Nanobody design against a plasmid stabilization protein from Eubacteriales

Target sequence: MIIEYLEAALSDLDNITDYYYITFGIDSAQKIYEQIRETVSRLERFPNSGTPSKDRLLKLLGYKEIYSGRFVIVYRADEGEGKVFINHIADTQTDYPNLFK

Starting nanobody sequence: EVQVVESGGGLVQPGGSLRLSCAASGFSSSFSSYHVAWYRQAPGNQHERVAIILDETTIAYRDSVKGRFTISRDNAKNTGYLQMNSLKSEDTAVYYCATAEILFGLRSRKLPYWGQGTQVTVSS

Backbone model:
Amino acid sequence: MIIEYLEAALSDLDNITDYYYITFGIDSAQKIYEQIRETVSRLERFPNSGTPSKDRLLKLLGYKEIYSGRFVIVYRADEGEGKVFINHIADTQTDYPNLFK
Amino acid sequence: EVQVVESGGGLVQPGGSLRLSCAASGFSSSFSSYHVAWYRQAPGNQHERVAIILDETTIAYRDSVKGRFTISRDNAKNTGYLQMNSLKSEDTAVYYCATAEILFGLRSRKLPYWGQGTQVTVSS
């Protein structure tokens, strides 16, 4: 399946890499970017490997979650289009279901 | 210094296809560490990002082009591409390729490298 980021997820990725760059330097930002990308890339071959979202509304809408260290990647697979849509990337210590409110 | 040159624009009928190319050169590091984005501007409008590719799995599209346009890249040739299918009159614009280092280009757009643009005209 083909990976496609929603604009919100691309913005999340940008915010995360920028935080690491400012706080820890470019080498750390590169590492976290590559870590997240590697986790997301697994969905090309294993689109159903995530857990159904723990949030009741997100689960009803078909969202799943995978984890990359402290970050959760919220996504939805669309087998009709052959695509995996990455909706959000959030720090697991936040109330990430509220990102949809 | 990094430079980009667009090519592949032209006049096409509605429903037609075009493939844009973005040839890039002058990198201080590998092209693979740079994102490629396509922007377009119609007369009287602001630039809008149509598609962006950071790597082969980190791709985003503007809603109005989803399913019709495909962004890709060939790092061995230092070239980005935009395949445009099912073209509509509202796709008429000057298309610009832009590139920057992945970690700087998403947050800081102070120094994106832009081409001069290529005209795409969709008209019956």

The site combines a target strand (I3 to Y5) with neighbouring helices. The nanobody's CDR2 loop lies along the strand and reaches helical Y33 and R37, while CDR3 covers the helices around D14 and A29. Numbering runs sequentially along each chain, with no antibody scheme. All structures and outcomes here are computed, and none is measured.

1. Is T57E with T58W an upgrade over the starting design? Result: No, it is a large predicted downgrade. In CDR2, T57 rests against target I3, S41 and E44, and T58 against Y5. Afterwards the nanobody sits differently: E57 has no stable partner, and W58 meets target Y20, F24, S28, K31 and I32. Repulsion from E44 or tryptophan's bulk could be responsible. The start remains the working design, the best so far, on which the next step builds.

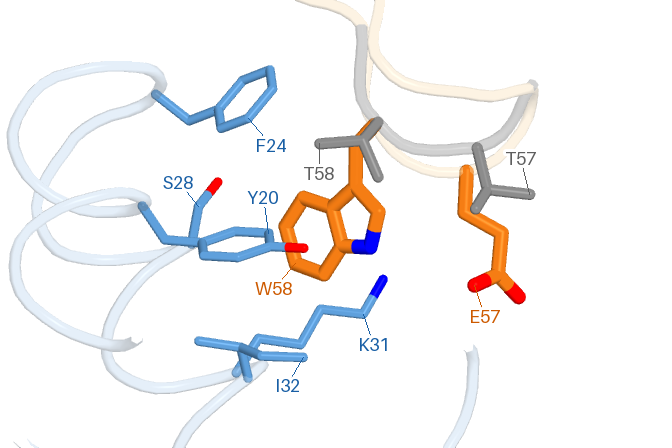
T57E and T58W near target Y20, F24 and I32, with the old binder laid onto the new pose, old side chains gray, new ones orange and target residues blue. Only one of the repeated predictions is pictured each time, with dashes for its possible hydrogen bonds; the text counts only contacts that most of the models share.

2. Is the effect of T58V with R107K on affinity positive, negative or null? Result: Positive in the prediction, and both replacements enter the working design. V58 keeps target Y5 and adds R37, although neighbouring T57 loses I3 and E44. In CDR3, K107 leans on target D14, where arginine made a backbone hydrogen bond. These contacts do not clearly explain the gain, and neither replacement can be credited alone.

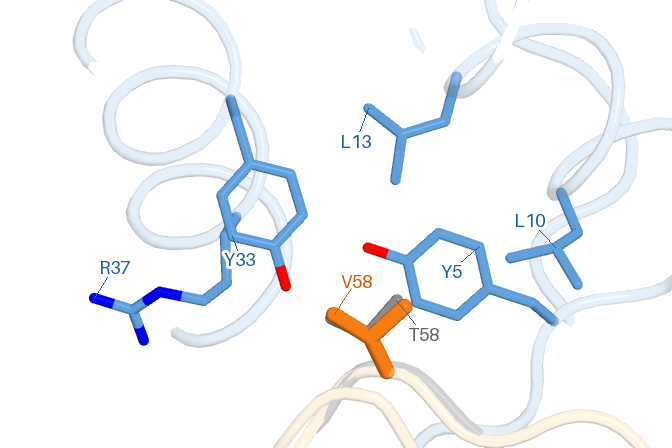
T58V among target Y5, L13, Y33 and R37.

3. Would T57I with K110R disrupt binding? Result: No, the pair enhances predicted binding and is carried forward. T57 touches only target S41, whereas I57 spans I3, R37, S41 and E44. Binder E56 gains a salt bridge to R37, and V58 trades R37 for L13 and Y33. CDR3 position 110 has no lasting contact before or after. Isoleucine plausibly suits target I3 and the carbon stems of nearby polar side chains, though its effect is not isolated.

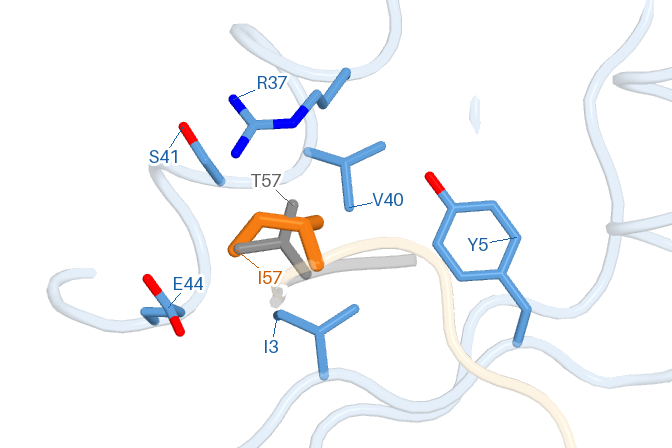
T57I beside target I3, R37, S41 and E44.

4. Is L103W with K107S worth making? Result: Probably not; binding is predicted to fall sharply, and the pair is dropped. In CDR3, L103 nestles against target I26, A29 and Q30, while W103 loses A29. K107, which by now has a hydrogen bond to target N15 and a salt bridge to D18, gives way to a serine lacking both, though it hydrogen-bonds to D14 and D18. An oversized ring or the missing charge may outweigh new contacts from binder F104 and R109.

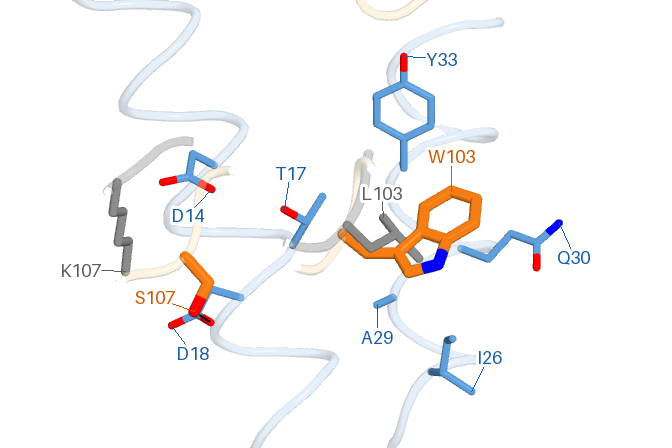
L103W and K107S with target D14, D18, I26, A29 and Q30.

5. True or false: does E56Y strengthen binding? Result: False; modelled binding gets weaker, so E56 stays. This CDR2 glutamate forms a salt bridge with target R37, while tyrosine finds no consistent partner. Binder V58 also shifts from target L13 to R37. Losing the charge pairing is the likely cost.

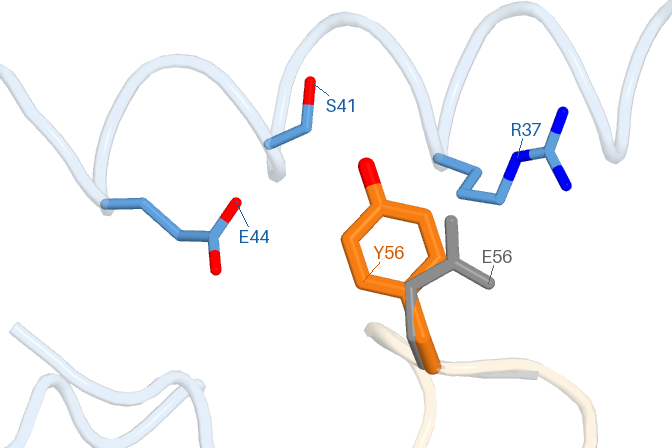
E56Y near target R37, S41 and E44.

6. Is I57Q with L106N an upgrade over the working design? Result: No, the model gives a steep downgrade, and neither is kept. I57 covers the target patch from I3 to E44, and L106 in CDR3 touches L10 and D14. The variant cannot be placed reliably, so its contacts are unknown. Swapping hydrocarbon for polar amides may weaken packing in either loop or both.

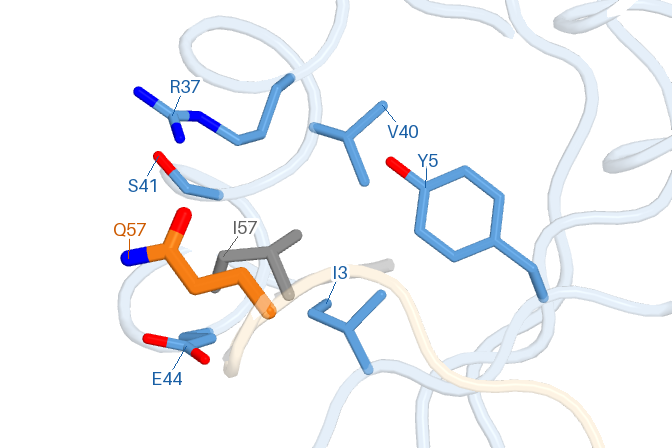
I57Q with target I3, R37, S41 and E44.

7. Is the effect of L103V with L106H positive, negative or null? Result: Strongly negative for computed affinity, so both leucines stay. L103 meets target I26, A29 and Q30, and L106 meets L10 and D14, but the variant has no dependable binding arrangement. Valine may be too short for the first patch, and histidine too polar or rigid for the second.

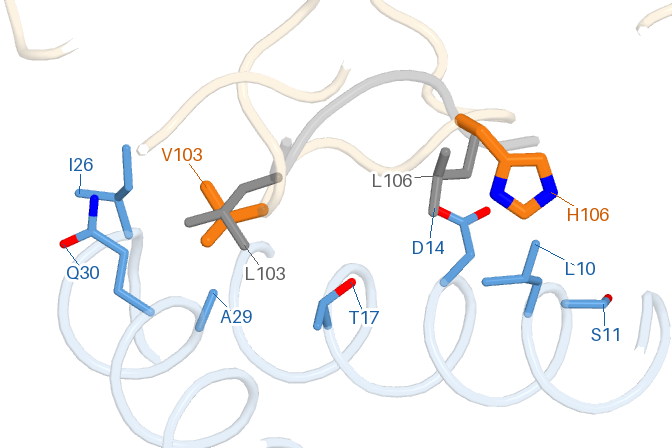
L103V and L106H with target L10, D14, I26 and A29.

8. Would I102S disrupt binding? Result: Yes, severe disruption is predicted, and I102 is retained. This CDR3 isoleucine lies against target Y33; with serine, the model no longer settles on a convincing complex. As the only replacement, it shows that the position matters, probably because a small hydroxyl side chain cannot cover the aromatic ring as isoleucine does.

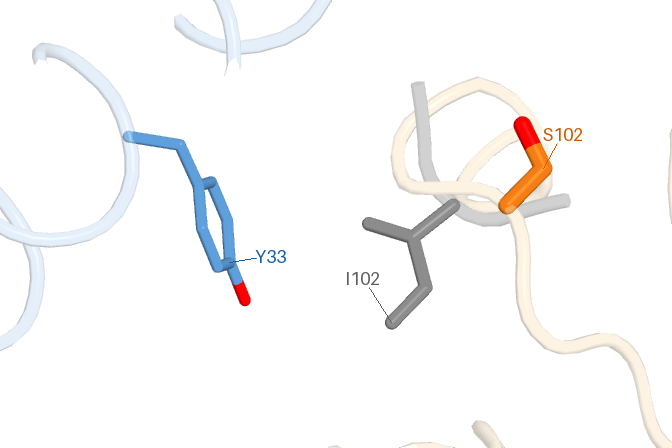
I102S beside target Y33.

9. Is I57V with L103M worth adopting? Result: Probably not; a large fall in binding is expected, and the working design stands. The shorter V57 keeps target R37 but gives up I3, S41 and E44, and binder E56 loses its salt bridge. M103 retains leucine's partners and adds target Y33. The contacts point to lost reach at 57, although methionine's flexibility could also cost something.

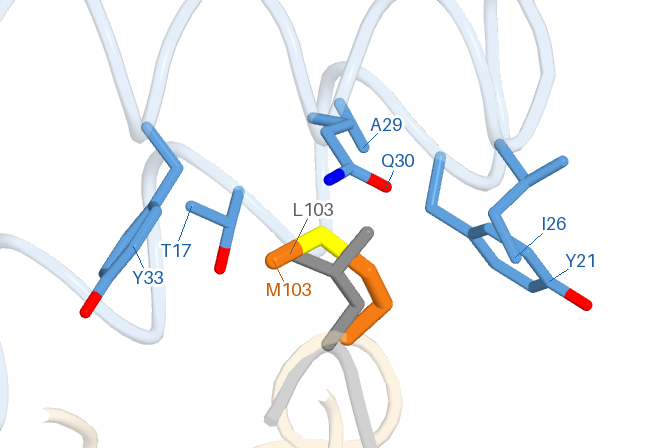
L103M among target I26, A29, Q30 and Y33.

10. True or false: does L54D with L103Q strengthen binding? Result: False; predicted binding is much weaker, and both are discarded. L54 in CDR2 touches target Y33, while L103 lies on I26, A29 and Q30. The variant's position is too uncertain to assign contacts. Burying a charge or an amide on these largely nonpolar surfaces is probably unfavorable.

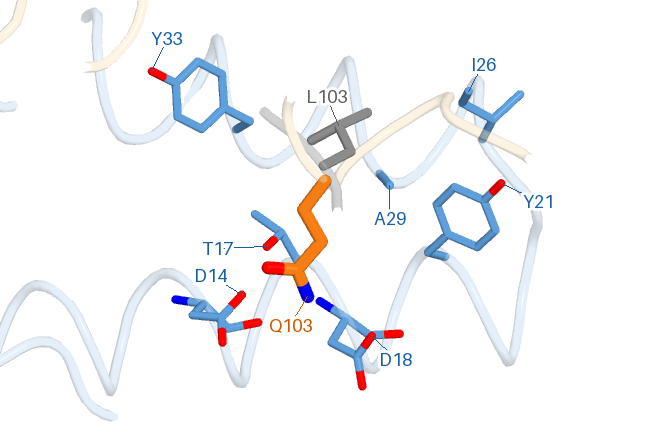
L103Q near target I26, A29 and Y33, with the variant laid onto the earlier design's pose.

11. Is I57M with L106D an upgrade? Result: No, it is a major downgrade in computed binding and is set aside. M57 holds target R37, S41 and E44 but loses I3, and D106 gives up leucine's contacts with L10 and D14. Binder E56 loses its salt bridge, and L103 leaves target I26. Repulsion between D106 and target D14 is plausible, but cannot be separated from the change at 57.

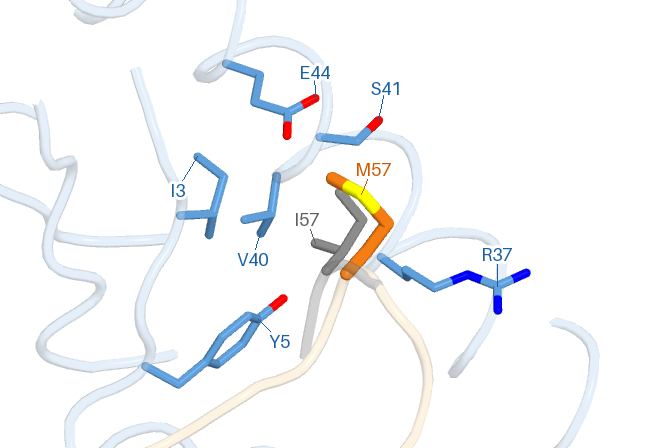
I57M beside target I3, R37, S41 and E44.

12. Is the effect of I59T on affinity positive, negative or null? Result: Heavily negative in the model, so I59 remains. This CDR2 residue makes a backbone-to-backbone hydrogen bond with target Y5, and the threonine variant has no trustworthy placement. Threonine has the same backbone, so that bond alone does not explain the loss. Isoleucine's side chain may help hold the strand in position.

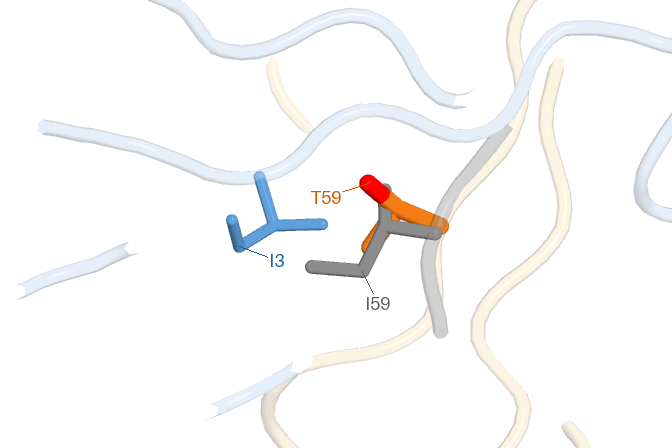
I59T near target I3.

13. Would L103T with L106V disrupt binding? Result: Yes, predicted binding suffers greatly, and neither is adopted. The leucines reach the target patches around A29 and L10, respectively, whereas the variant yields no credible complex. Both new side chains are shorter and branch next to the backbone, which may reduce their reach or alter the shape of CDR3.

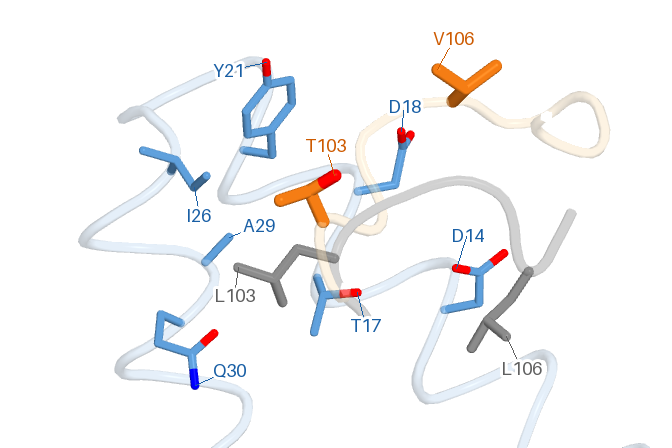
L103T and L106V with target D14, T17, I26 and A29.

14. Is V58T worth making? Result: Probably, yes. A gain in binding is predicted, and the original threonine returns to the working design. V58 touches target Y5, L13 and Y33, and T58 only Y5, but binder L54 gains L10 and I57 gains V40. Threonine may let its neighbours settle better. This hints that R107K drove the gain in step 2, although the surrounding sequence has since changed.

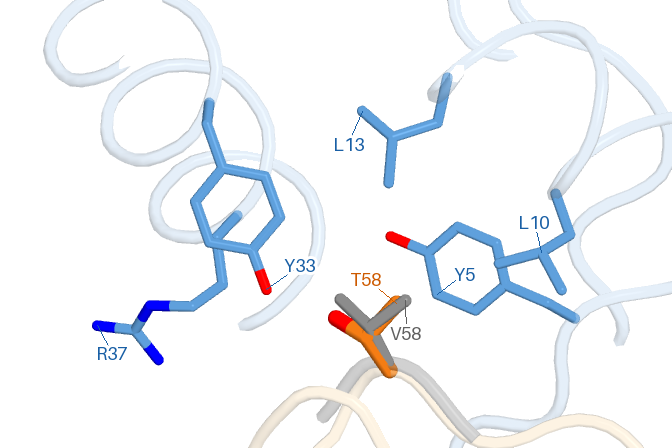
V58T among target Y5, L10, L13 and Y33.

15. True or false: does L54F with I59T strengthen binding? Result: False; computed binding is far weaker, and the pair is rejected. The nanobody shifts: F54 meets target I22 instead of L10 and Y33, and T59 lacks the backbone bond to Y5. Framework R49 loses its salt bridge to target E7, and binder D55 loses Y33 and R37. I59T is damaging alone in step 12, so phenylalanine's share is unclear.

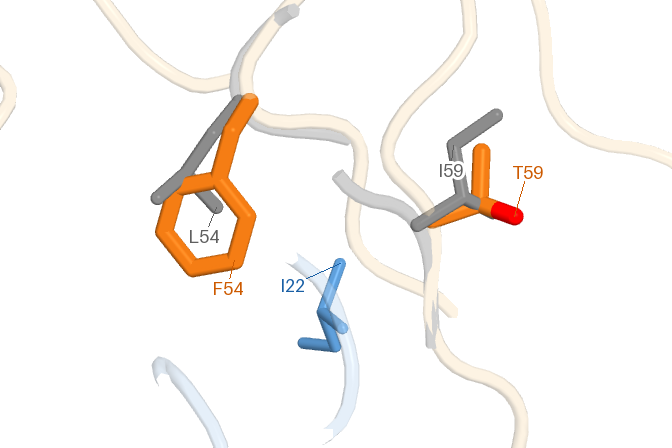
L54F and I59T with target I22, the old binder laid onto the new pose.

16. Is L54I an upgrade over the working design? Result: No, it is a predicted downgrade, and L54 stays. Leucine reaches target L10 and Y33, while isoleucine keeps only Y33; binder L103 also loses Y33. The two side chains are equal in size, so the branch position probably decides the fit.

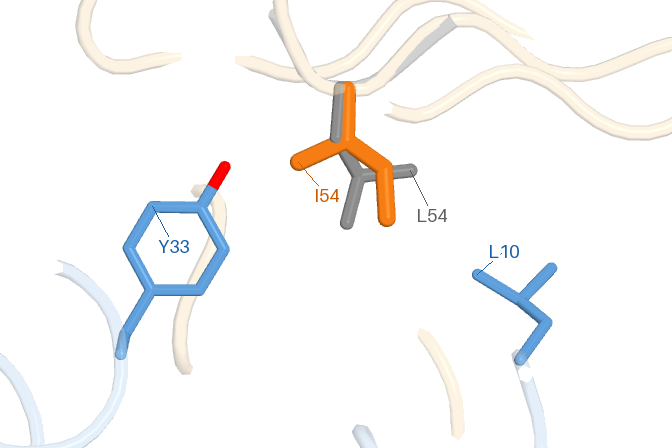
L54I beside target L10 and Y33.

The best design overall comes from step 14. It carries T57I, R107K and K110R, has a confidently modelled interface, and is predicted to bind far better than the start.

Final sequence: EVQVVESGGGLVQPGGSLRLSCAASGFSSSFSSYHVAWYRQAPGNQHERVAIILDEITIAYRDSVKGRFTISRDNAKNTGYLQMNSLKSEDTAVYYCATAEILFGLKSRRLPYWGQGTQVTVSS

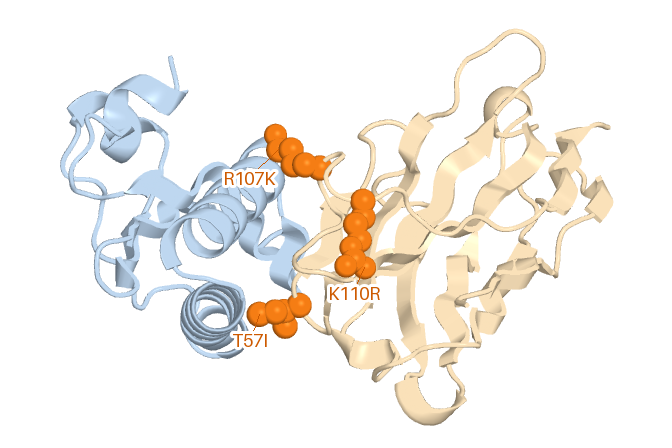
The whole final complex, with the target pale blue, the binder pale orange and side chains that differ from the start as orange spheres.

What does this target want from a binder? In CDR2, the predictions favor I59 paired with target Y5, threonine at 58, isoleucine at 57 reaching I3 and V40, and leucine at 54 spanning L10 and Y33. In CDR3 they favor aliphatic side chains on the helices: I102 on target Y33, L103 around A29, and L106 on L10. Complementary charges surround this core, with binder D55 and E56 near R37, K107 and R109 near D14 and D18, and framework R49 and K66 opposite E7 and E4.

The predictions disfavor I59T, I102S, E56Y and even the conservative L54I, each tested alone. They also argue against polar, shorter or bulkier residues at 57, 103 and 106, though that evidence comes entirely from paired replacements.